The target is an anti-sigma factor from an unclassified Rhodococcus, possibly just one domain of it.

Target sequence: MALSEVATSRTPVELRVRAEDGQLPVLRAVAEVIAVLTDFNLDHVSDIKLAVDEICTVLVKDSAADADLVCCFEFLVDELAVRIDIDTHTDTVPDPHSFGWHVLKTVTDTIATTHTPRPGGGFHTTVEFTKSSRSGT

Starting minibinder sequence: SSSSEEEERRRMRKIFEVLLEVVRLLSEVDGEDEDAEYILYVSVDEDEDEEEDRYLERIQSEMRGSRRRIRLVIRRR

In silico complex, binder last:
Amino acid sequence: MALSEVATSRTPVELRVRAEDGQLPVLRAVAEVIAVLTDFNLDHVSDIKLAVDEICTVLVKDSAADADLVCCFEFLVDELAVRIDIDTHTDTVPDPHSFGWHVLKTVTDTIATTHTPRPGGGFHTTVEFTKSSRSGT
Amino acid sequence: SSSSEEEERRRMRKIFEVLLEVVRLLSEVDGEDEDAEYILYVSVDEDEDEEEDRYLERIQSEMRGSRRRIRLVIRRR
């Protein structure tokens, strides 16, 4: 559904903050509020918070100078889709061989990373994940 | 009314409820930097109505009381 819709309803709430460790508690709290209000059960709320926190933590560590984190939350009938965008120095984060990545794959329904080289060096890094609210009910 | 239309109206109400609570959260959560800017974008499809206006007034009231720079950008389709 969200994957079949192209333009206008895919990013209903987008939050932009500076890519700094000090913003991680804010991002975790926002993810929690969104998950609770969109009717996820407590285990799924915890999973969504963990996913956002882990992704943002690793991306901030490689963020370009003065970069912003852009977190886009898309609410579908039975699914939350989250896209996190940031300029990074390398194309190595999130590390797909890390323990953190394995946790991410366990707590999300889908997750993928895309790196697009920038003309002046570095990358535009995008991490997308989904979580279904139907599961486990 | 159609099941599809009622579903869309319910979804829009949920989005505004989310926005209101996110703004309340941003107003209270101790961010690190007063310079930090929180920009919220939301896309809405249809005409504004009375319920939507009430949510927007509440959101704007919360933003005015915040010590944080919070901007809400509403895009109509």
């Amino acid at each position: 559904m969200a994957l079949s819709e192209v333009a206008t309803s895919r990013t209903p709430v987008e939050l932009r903050v500076r890519a700094e460790d000090g913003q991680l508690p804010v991002l975790r709290a926002v993810a929690e509020v969104i998950a609770v209000l969109t009717d996820f059960n407590l285990d799924h709320v915890s999973d969504i918070k963990l996913a956002v926190d882990e992704i943002c933590t690793v991306l901030v560590k490689d963020s370009a100078a003065d970069a912003d984190l852009v977190c886009c939350f898309e609410f579908l009938v039975d699914e939350l889709a989250v896209r996190i965008d940031i300029d990074t120095h390398t194309d190595t984060v999130p590390d797909p061989h890390s323990f953190g990545w394995h946790v991410l794959k366990t707590v999300t329904d889908t997750i993928a990373t895309t790196h697009t080289p920038r003309p002046g060096g570095g990358f535009h890094t995008t991490v997308e994940f989904t979580k279904s609210s139907r599961s486990g009910t | 009314s159609s099941s599809s239309e009622e579903e869309e109206r319910r979804r829009m109400r949920k989005i505004f409820e989310v926005l209101l609570e996110v703004v309340r959260l941003l107003s209270e959560v101790d961010g690190e930097d007063e310079d930090a800017e929180y920009i919220l974008y939301v896309s809405v499809d249809e005409d504004e109505d009375e319920e939507e206006d009430r949510y927007l007034e509440r959101i704007q009231s919360e933003m005015r009381g915040s010590r944080r720079r919070i901007r809400l950008v509403i895009r109509r389709r």

All structures and binding changes here are computed predictions, and none is confirmed by measurement.

Does S4A+R11L help or hurt the starting design? Neither, by prediction. In the binder's first helix, R11 only grazes target F75, while leucine packs against that aromatic ring. Position 4 makes no steady contact either way. Binder K14 loses a hydrogen bond to the backbone of target L37, perhaps offsetting the new packing. The starting design remains the running best.

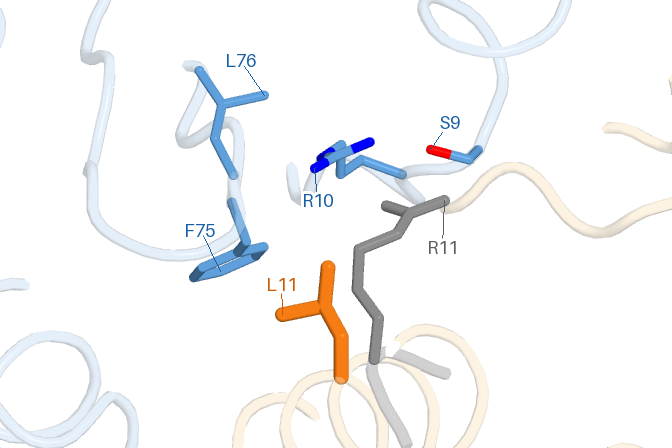
R11L near target S9, R10, F75 and L76, with the old side chain gray, the new one orange and target residues blue. Each close-up shows one of several predicted models, with close polar atoms joined by dashes; only those that persist from model to model count as bonds in the text.

Does V18I+V29S weaken or strengthen binding? Neither; predicted binding is steady. The longer isoleucine at helix position 18 keeps valine's packing on target I34 and L37 and also reaches F75. In the following loop, polar serine gives up most of V29's contact with target V26. Gain and loss may cancel, and neither edit is kept.

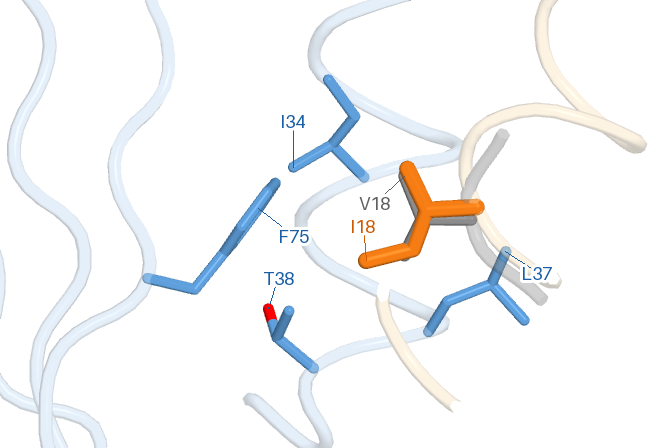
V18I beside target I34, L37, T38 and F75.

Is E17R+Y38R harmful or helpful to the complex? Very harmful in the model, which finds no reliable pose. Helix residue E17 only brushes target L37, but Y38, on the binder's first strand, packs on target L15, V17 and Q23 and hydrogen-bonds to Q23. Trading that ring for a flexible, charged arginine is the likelier cause, though the edits are not separated.

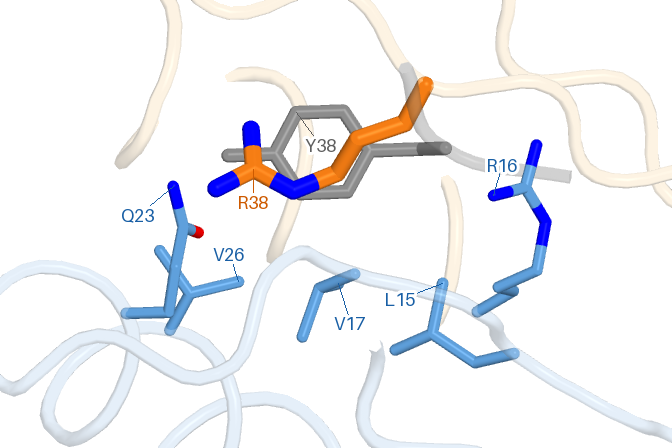
Y38R laid onto the earlier design's pose, with target L15, R16, V17, Q23 and V26.

How does V18N+Y41F rate as a change to binding? Most likely very harmful, with the modelled placement becoming uncertain. Asparagine puts a polar amide where V18 meets the hydrophobic target residues I34 and L37. Strand residue Y41 pairs with target E14 through its backbone and packs on it, both of which phenylalanine should allow, so suspicion falls mainly on V18N.

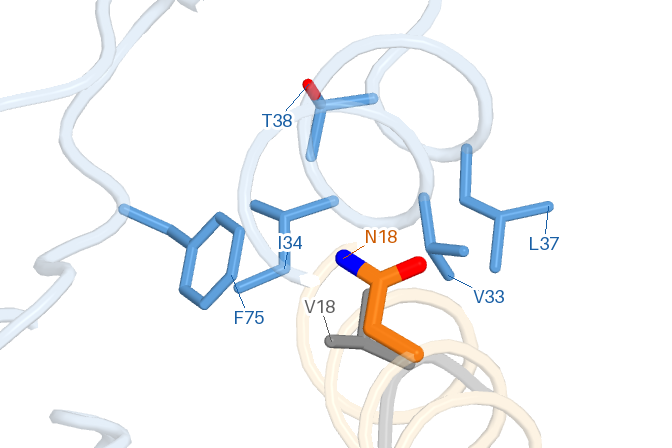
V18N with target V33, I34, L37, T38 and F75.

Does I15A+R76Y help or hurt? It is predicted to help. Helix residue I15 packs on target F75; the smaller alanine keeps that contact and adds target T11, while binder K14 gains packing on target L37. Less bulk may let the helix settle closer. Position 76, on the second strand, has no steady contact before or after, but could contribute indirectly. Both edits enter the running best.

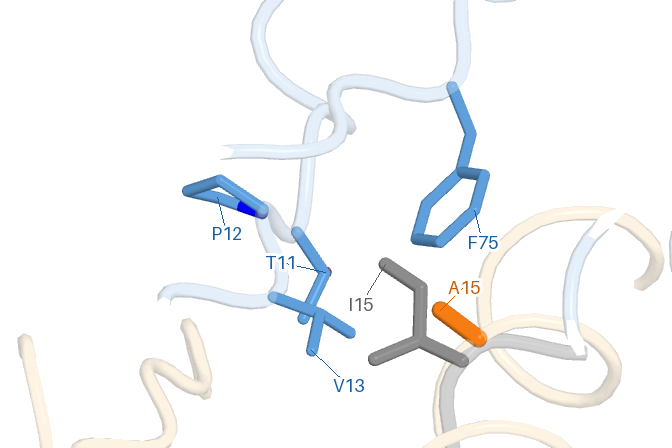
I15A among target T11, P12, V13 and F75.

Does E21D+R77H weaken or strengthen binding? It weakens predicted binding. Helix position 21 still packs on target L37 as the shorter aspartate. At the binder's end, R77 skims target T8, whereas histidine packs on target S9. Binder K14 loses its hydrogen bond to the backbone of target L37, which may matter more than that new contact.

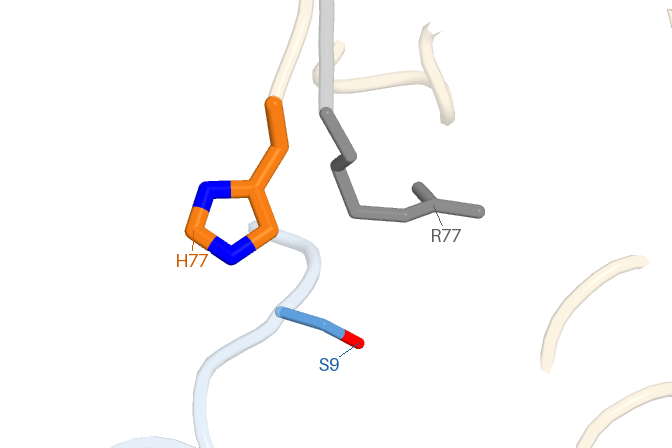
R77H near target S9, with the old binder laid onto the new pose.

Is R11L+V44I harmful or helpful? Helpful, the model suggests. Position 11 moves from target V77 to L76, a natural hydrophobic partner for leucine. Binder E7 now packs on target V77, binder R10 forms a salt bridge with target D39, and binder D33 no longer sits near the like-charged target E20. Strand position 44 still has no steady contact. R11L brought no gain with S4A, so V44I or the changed background may matter. Both edits join the running best.

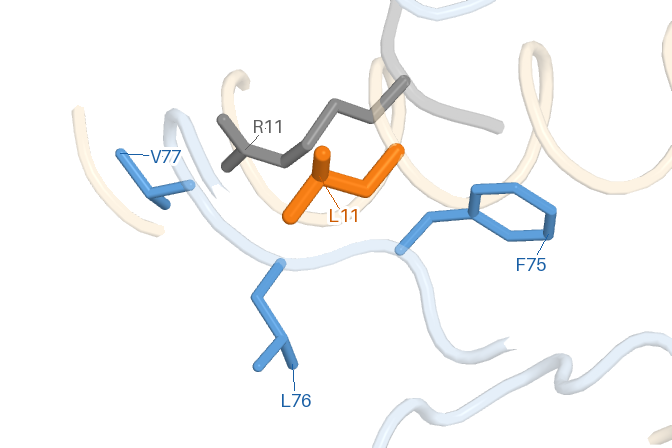
R11L beside target F75, L76 and V77.

How does A15G+S43N rate? Harmful, according to the prediction. Glycine lacks the methyl group that A15 packs on target T11 and F75, leaving only faint contact, and it tends to loosen helices. Strand position 43 only grazes target R10, T11 and P12 with either residue. The salt bridge from binder R10 to target D39 also goes. Position 15 seems to need a side chain, even a small one.

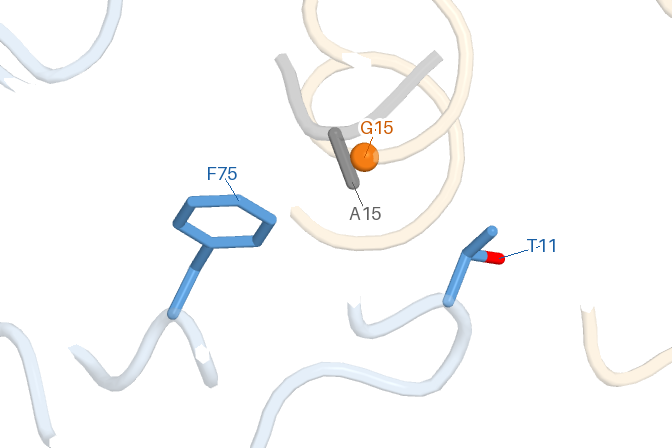
A15G with target T11 and F75.

Does Y38N+S43L help or hurt? It hurts badly in the prediction, leaving no dependable pose. Asparagine can form hydrogen bonds but cannot cover target L15, V17, Q23 and V26 as the Y38 ring does. Leucine adds bulk where S43 has little contact. Both replacements of Y38 coincide with an uncertain pose, which points to an anchoring role, although each comes with another edit.

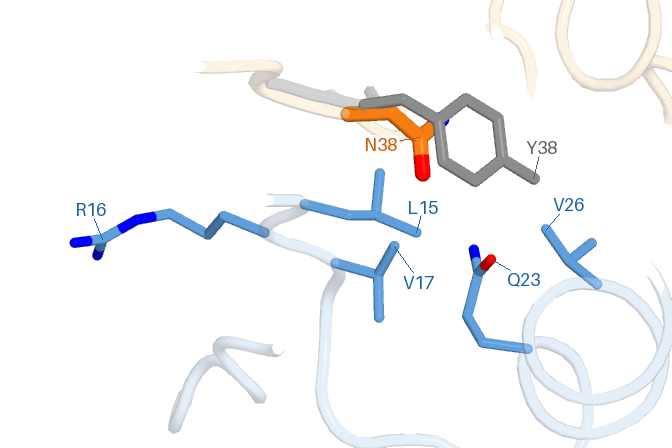
Y38N with target L15, R16, V17, Q23 and V26.

Does E52D+R75V weaken or strengthen binding? Modelled binding weakens. Position 52, in the second helix, has no steady target contact with either acid. Binder R75, on the second strand, forms a salt bridge with target E14 that short, uncharged valine cannot replace. This is the most direct explanation, and binder R77 also loses a hydrogen bond to target T11.

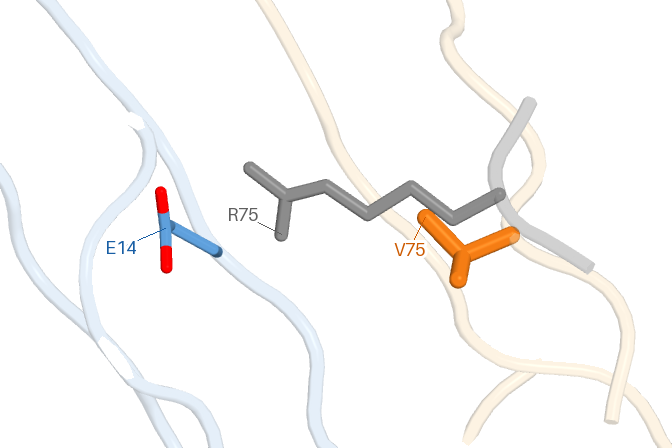
R75V opposite target E14.

Is V22L+L26I harmful or helpful? Neither; the computed effect is roughly neutral. In the first helix, leucine keeps V22's packing on target V30 and extends to V33. Position 26 goes from grazing target L15, V26 and V30 to grazing only L15, and binder Y38 stops packing on L15. This hydrophobic patch appears to tolerate some reshuffling, but the running best stands.

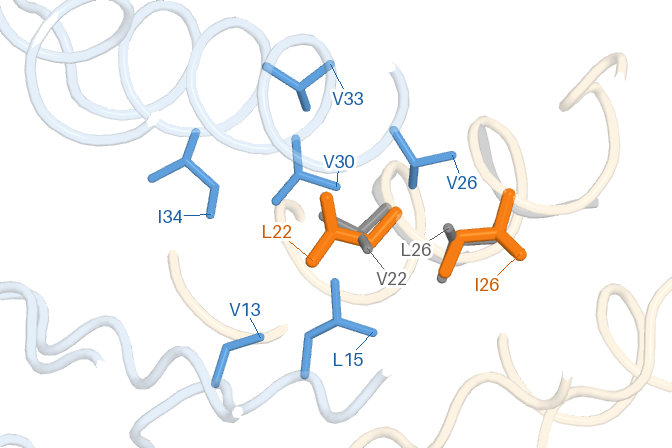
V22L+L26I with target V13, L15, V26, V30, V33 and I34.

How does A36S+R77Q rate? Harmful, going by the model. Serine at loop position 36 turns a faint contact with target Q23 into a hydrogen bond. However, binder R77 packs on target R10 and hydrogen-bonds to its backbone and to target T11, whereas glutamine hardly reaches R10. Those interactions seem to be worth more than the new bond, despite the two arginines' like charges.

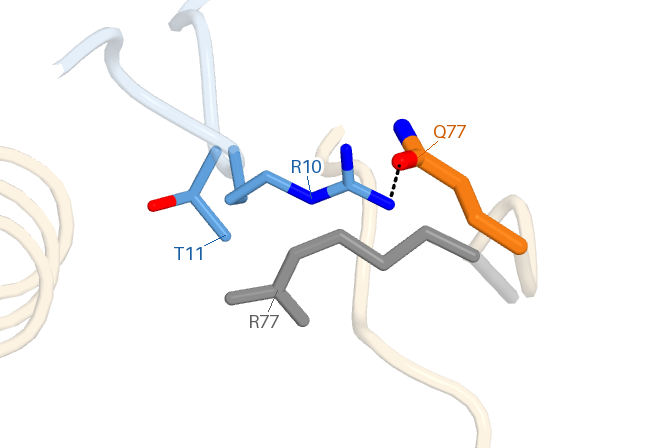
R77Q near target R10 and T11.

Does L19W+I39W help or hurt? It is expected to hurt greatly. Tryptophan at helix position 19 keeps the packing on target V13 and adds T11. At strand position 39 it keeps both the backbone pairing and the packing with target R16. Yet binder L40 loses target L15, and binder R10 loses its salt bridge to target D39. The two large rings may crowd the fit.

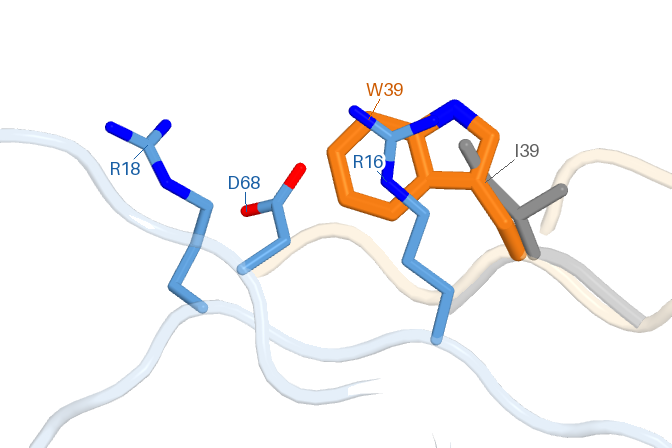
I39W with target R16, R18 and D68.

Does D33N+Y41T weaken or strengthen binding? It strengthens predicted binding. Loop residue D33 has no steady contact, while asparagine, which can donate hydrogen bonds, bonds to target Q23 and the backbone of target G22. It also removes a negative charge from the neighborhood of target E20. Threonine, well suited to strands, retains Y41's pairing and packing with target E14, and binder S43 now packs on target P12. Either edit could contribute, and the gain comes despite losing binder R10's salt bridge and R77's bond to target T11. Both carry into the running best.

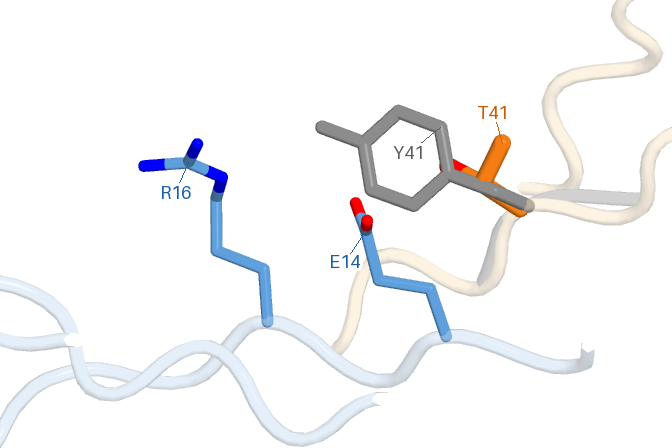
Y41T beside target E14 and R16.

Is F16A+I44L harmful or helpful? Very harmful, as computed. Helix residue F16 packs on target T11, which alanine no longer reaches. Position 44 has no steady target contact either way. Binder L11 and K14 also lose packing on target L76 and T38 respectively, suggesting that the helix shifts. Either edit might also disturb the binder's own fold.

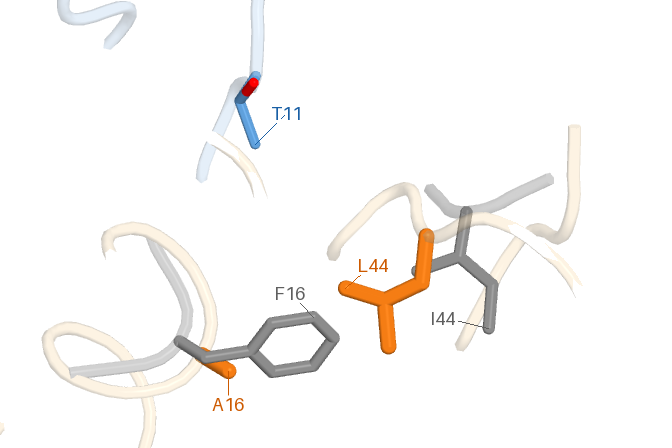
F16A+I44L, with target T11 shown.

How does V18I+D45V rate? Probably very harmful, by prediction. Isoleucine packs on target I34, L37 and F75, just as V18 now does, and loop position 45 makes no steady contact before or after. The losses lie elsewhere: binder E8 leaves target R10, N33 loses its bond to target G22, and Y38 leaves target V26. Contacts at the edited positions do not explain the drop.

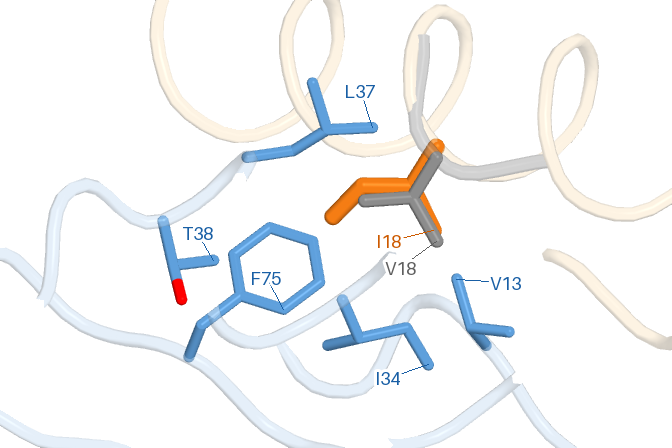
V18I with target V13, I34, L37, T38 and F75.

Does K14S+N33H help or hurt? It hurts predicted binding severely. The long side chain of helix residue K14 packs on target T38 and F75, and serine reaches neither. Histidine loses both of N33's hydrogen bonds, to target G22 and Q23. Each edit removes contacts, so the blame cannot be assigned to just one.

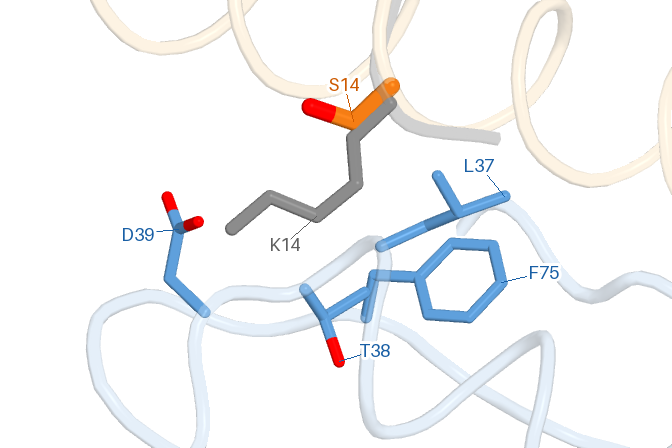
K14S with target L37, T38, D39 and F75.

Does V18I+L26I weaken or strengthen binding? It greatly weakens modelled binding. Both helix positions keep their partners, with 18 packing on target I34, L37 and F75, and 26 grazing target L15 and V26. However, binder E8 and R77 each lose a contact with target R10. Each edit appeared earlier in a neutral pair, so context seems to matter. V18I accompanies two large drops on this background, hinting at little spare room, though the local contacts show no cause.

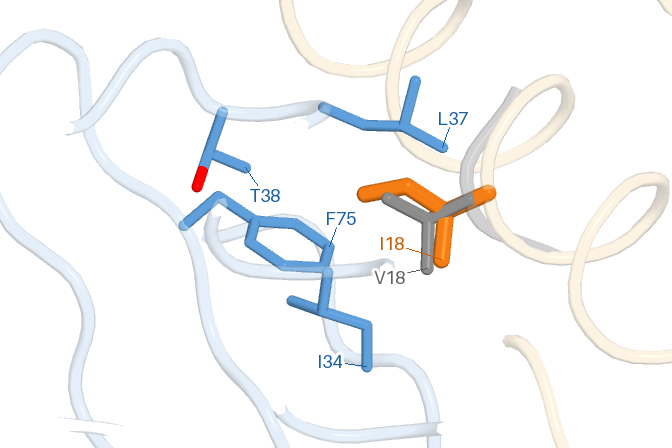
V18I against target I34, L37, T38 and F75.

The overall best design carries R11L+I15A+D33N+Y41T+V44I+R76Y. It is predicted to bind far better than the start, with a confidently modelled interface.

Final sequence: SSSSEEEERRLMRKAFEVLLEVVRLLSEVDGENEDAEYILTVSIDEDEDEEEDRYLERIQSEMRGSRRRIRLVIRYR

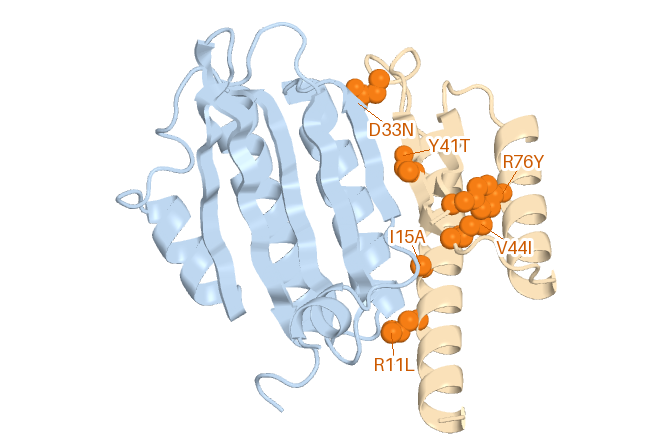
The whole final complex, with the target pale blue, the binder pale orange and side chains that differ from the start as orange spheres.

The predictions favor a binder that lays a helix on the target's hydrophobic surface and pairs a strand with target E14 and R16. Along the helix, they favor leucine at 11 for target F75 and L76, long lysine at 14 for T38 and F75, small alanine at 15 and phenylalanine at 16 for T11, and valine at 18 for I34, L37 and F75. Medium-sized hydrophobic residues at 19, 22 and 25 cover target V13, A29 and V30.

Beyond the helix, they favor asparagine at 33 for hydrogen bonds to target G22 and Q23, tyrosine at 38 across target L15, V17, Q23 and V26, and strand-friendly isoleucine and threonine at 39 and 41. The binder's arginines at 75 and 77 look worth keeping, for their contacts with target E14 and R10 respectively.

The predictions argue against replacing Y38, glycine at 15, a polar or larger residue at 18 in the final design, shortening K14 or F16, and tryptophans at 19 and 39 together. Because every trial pairs two edits, these single-position preferences remain inferences.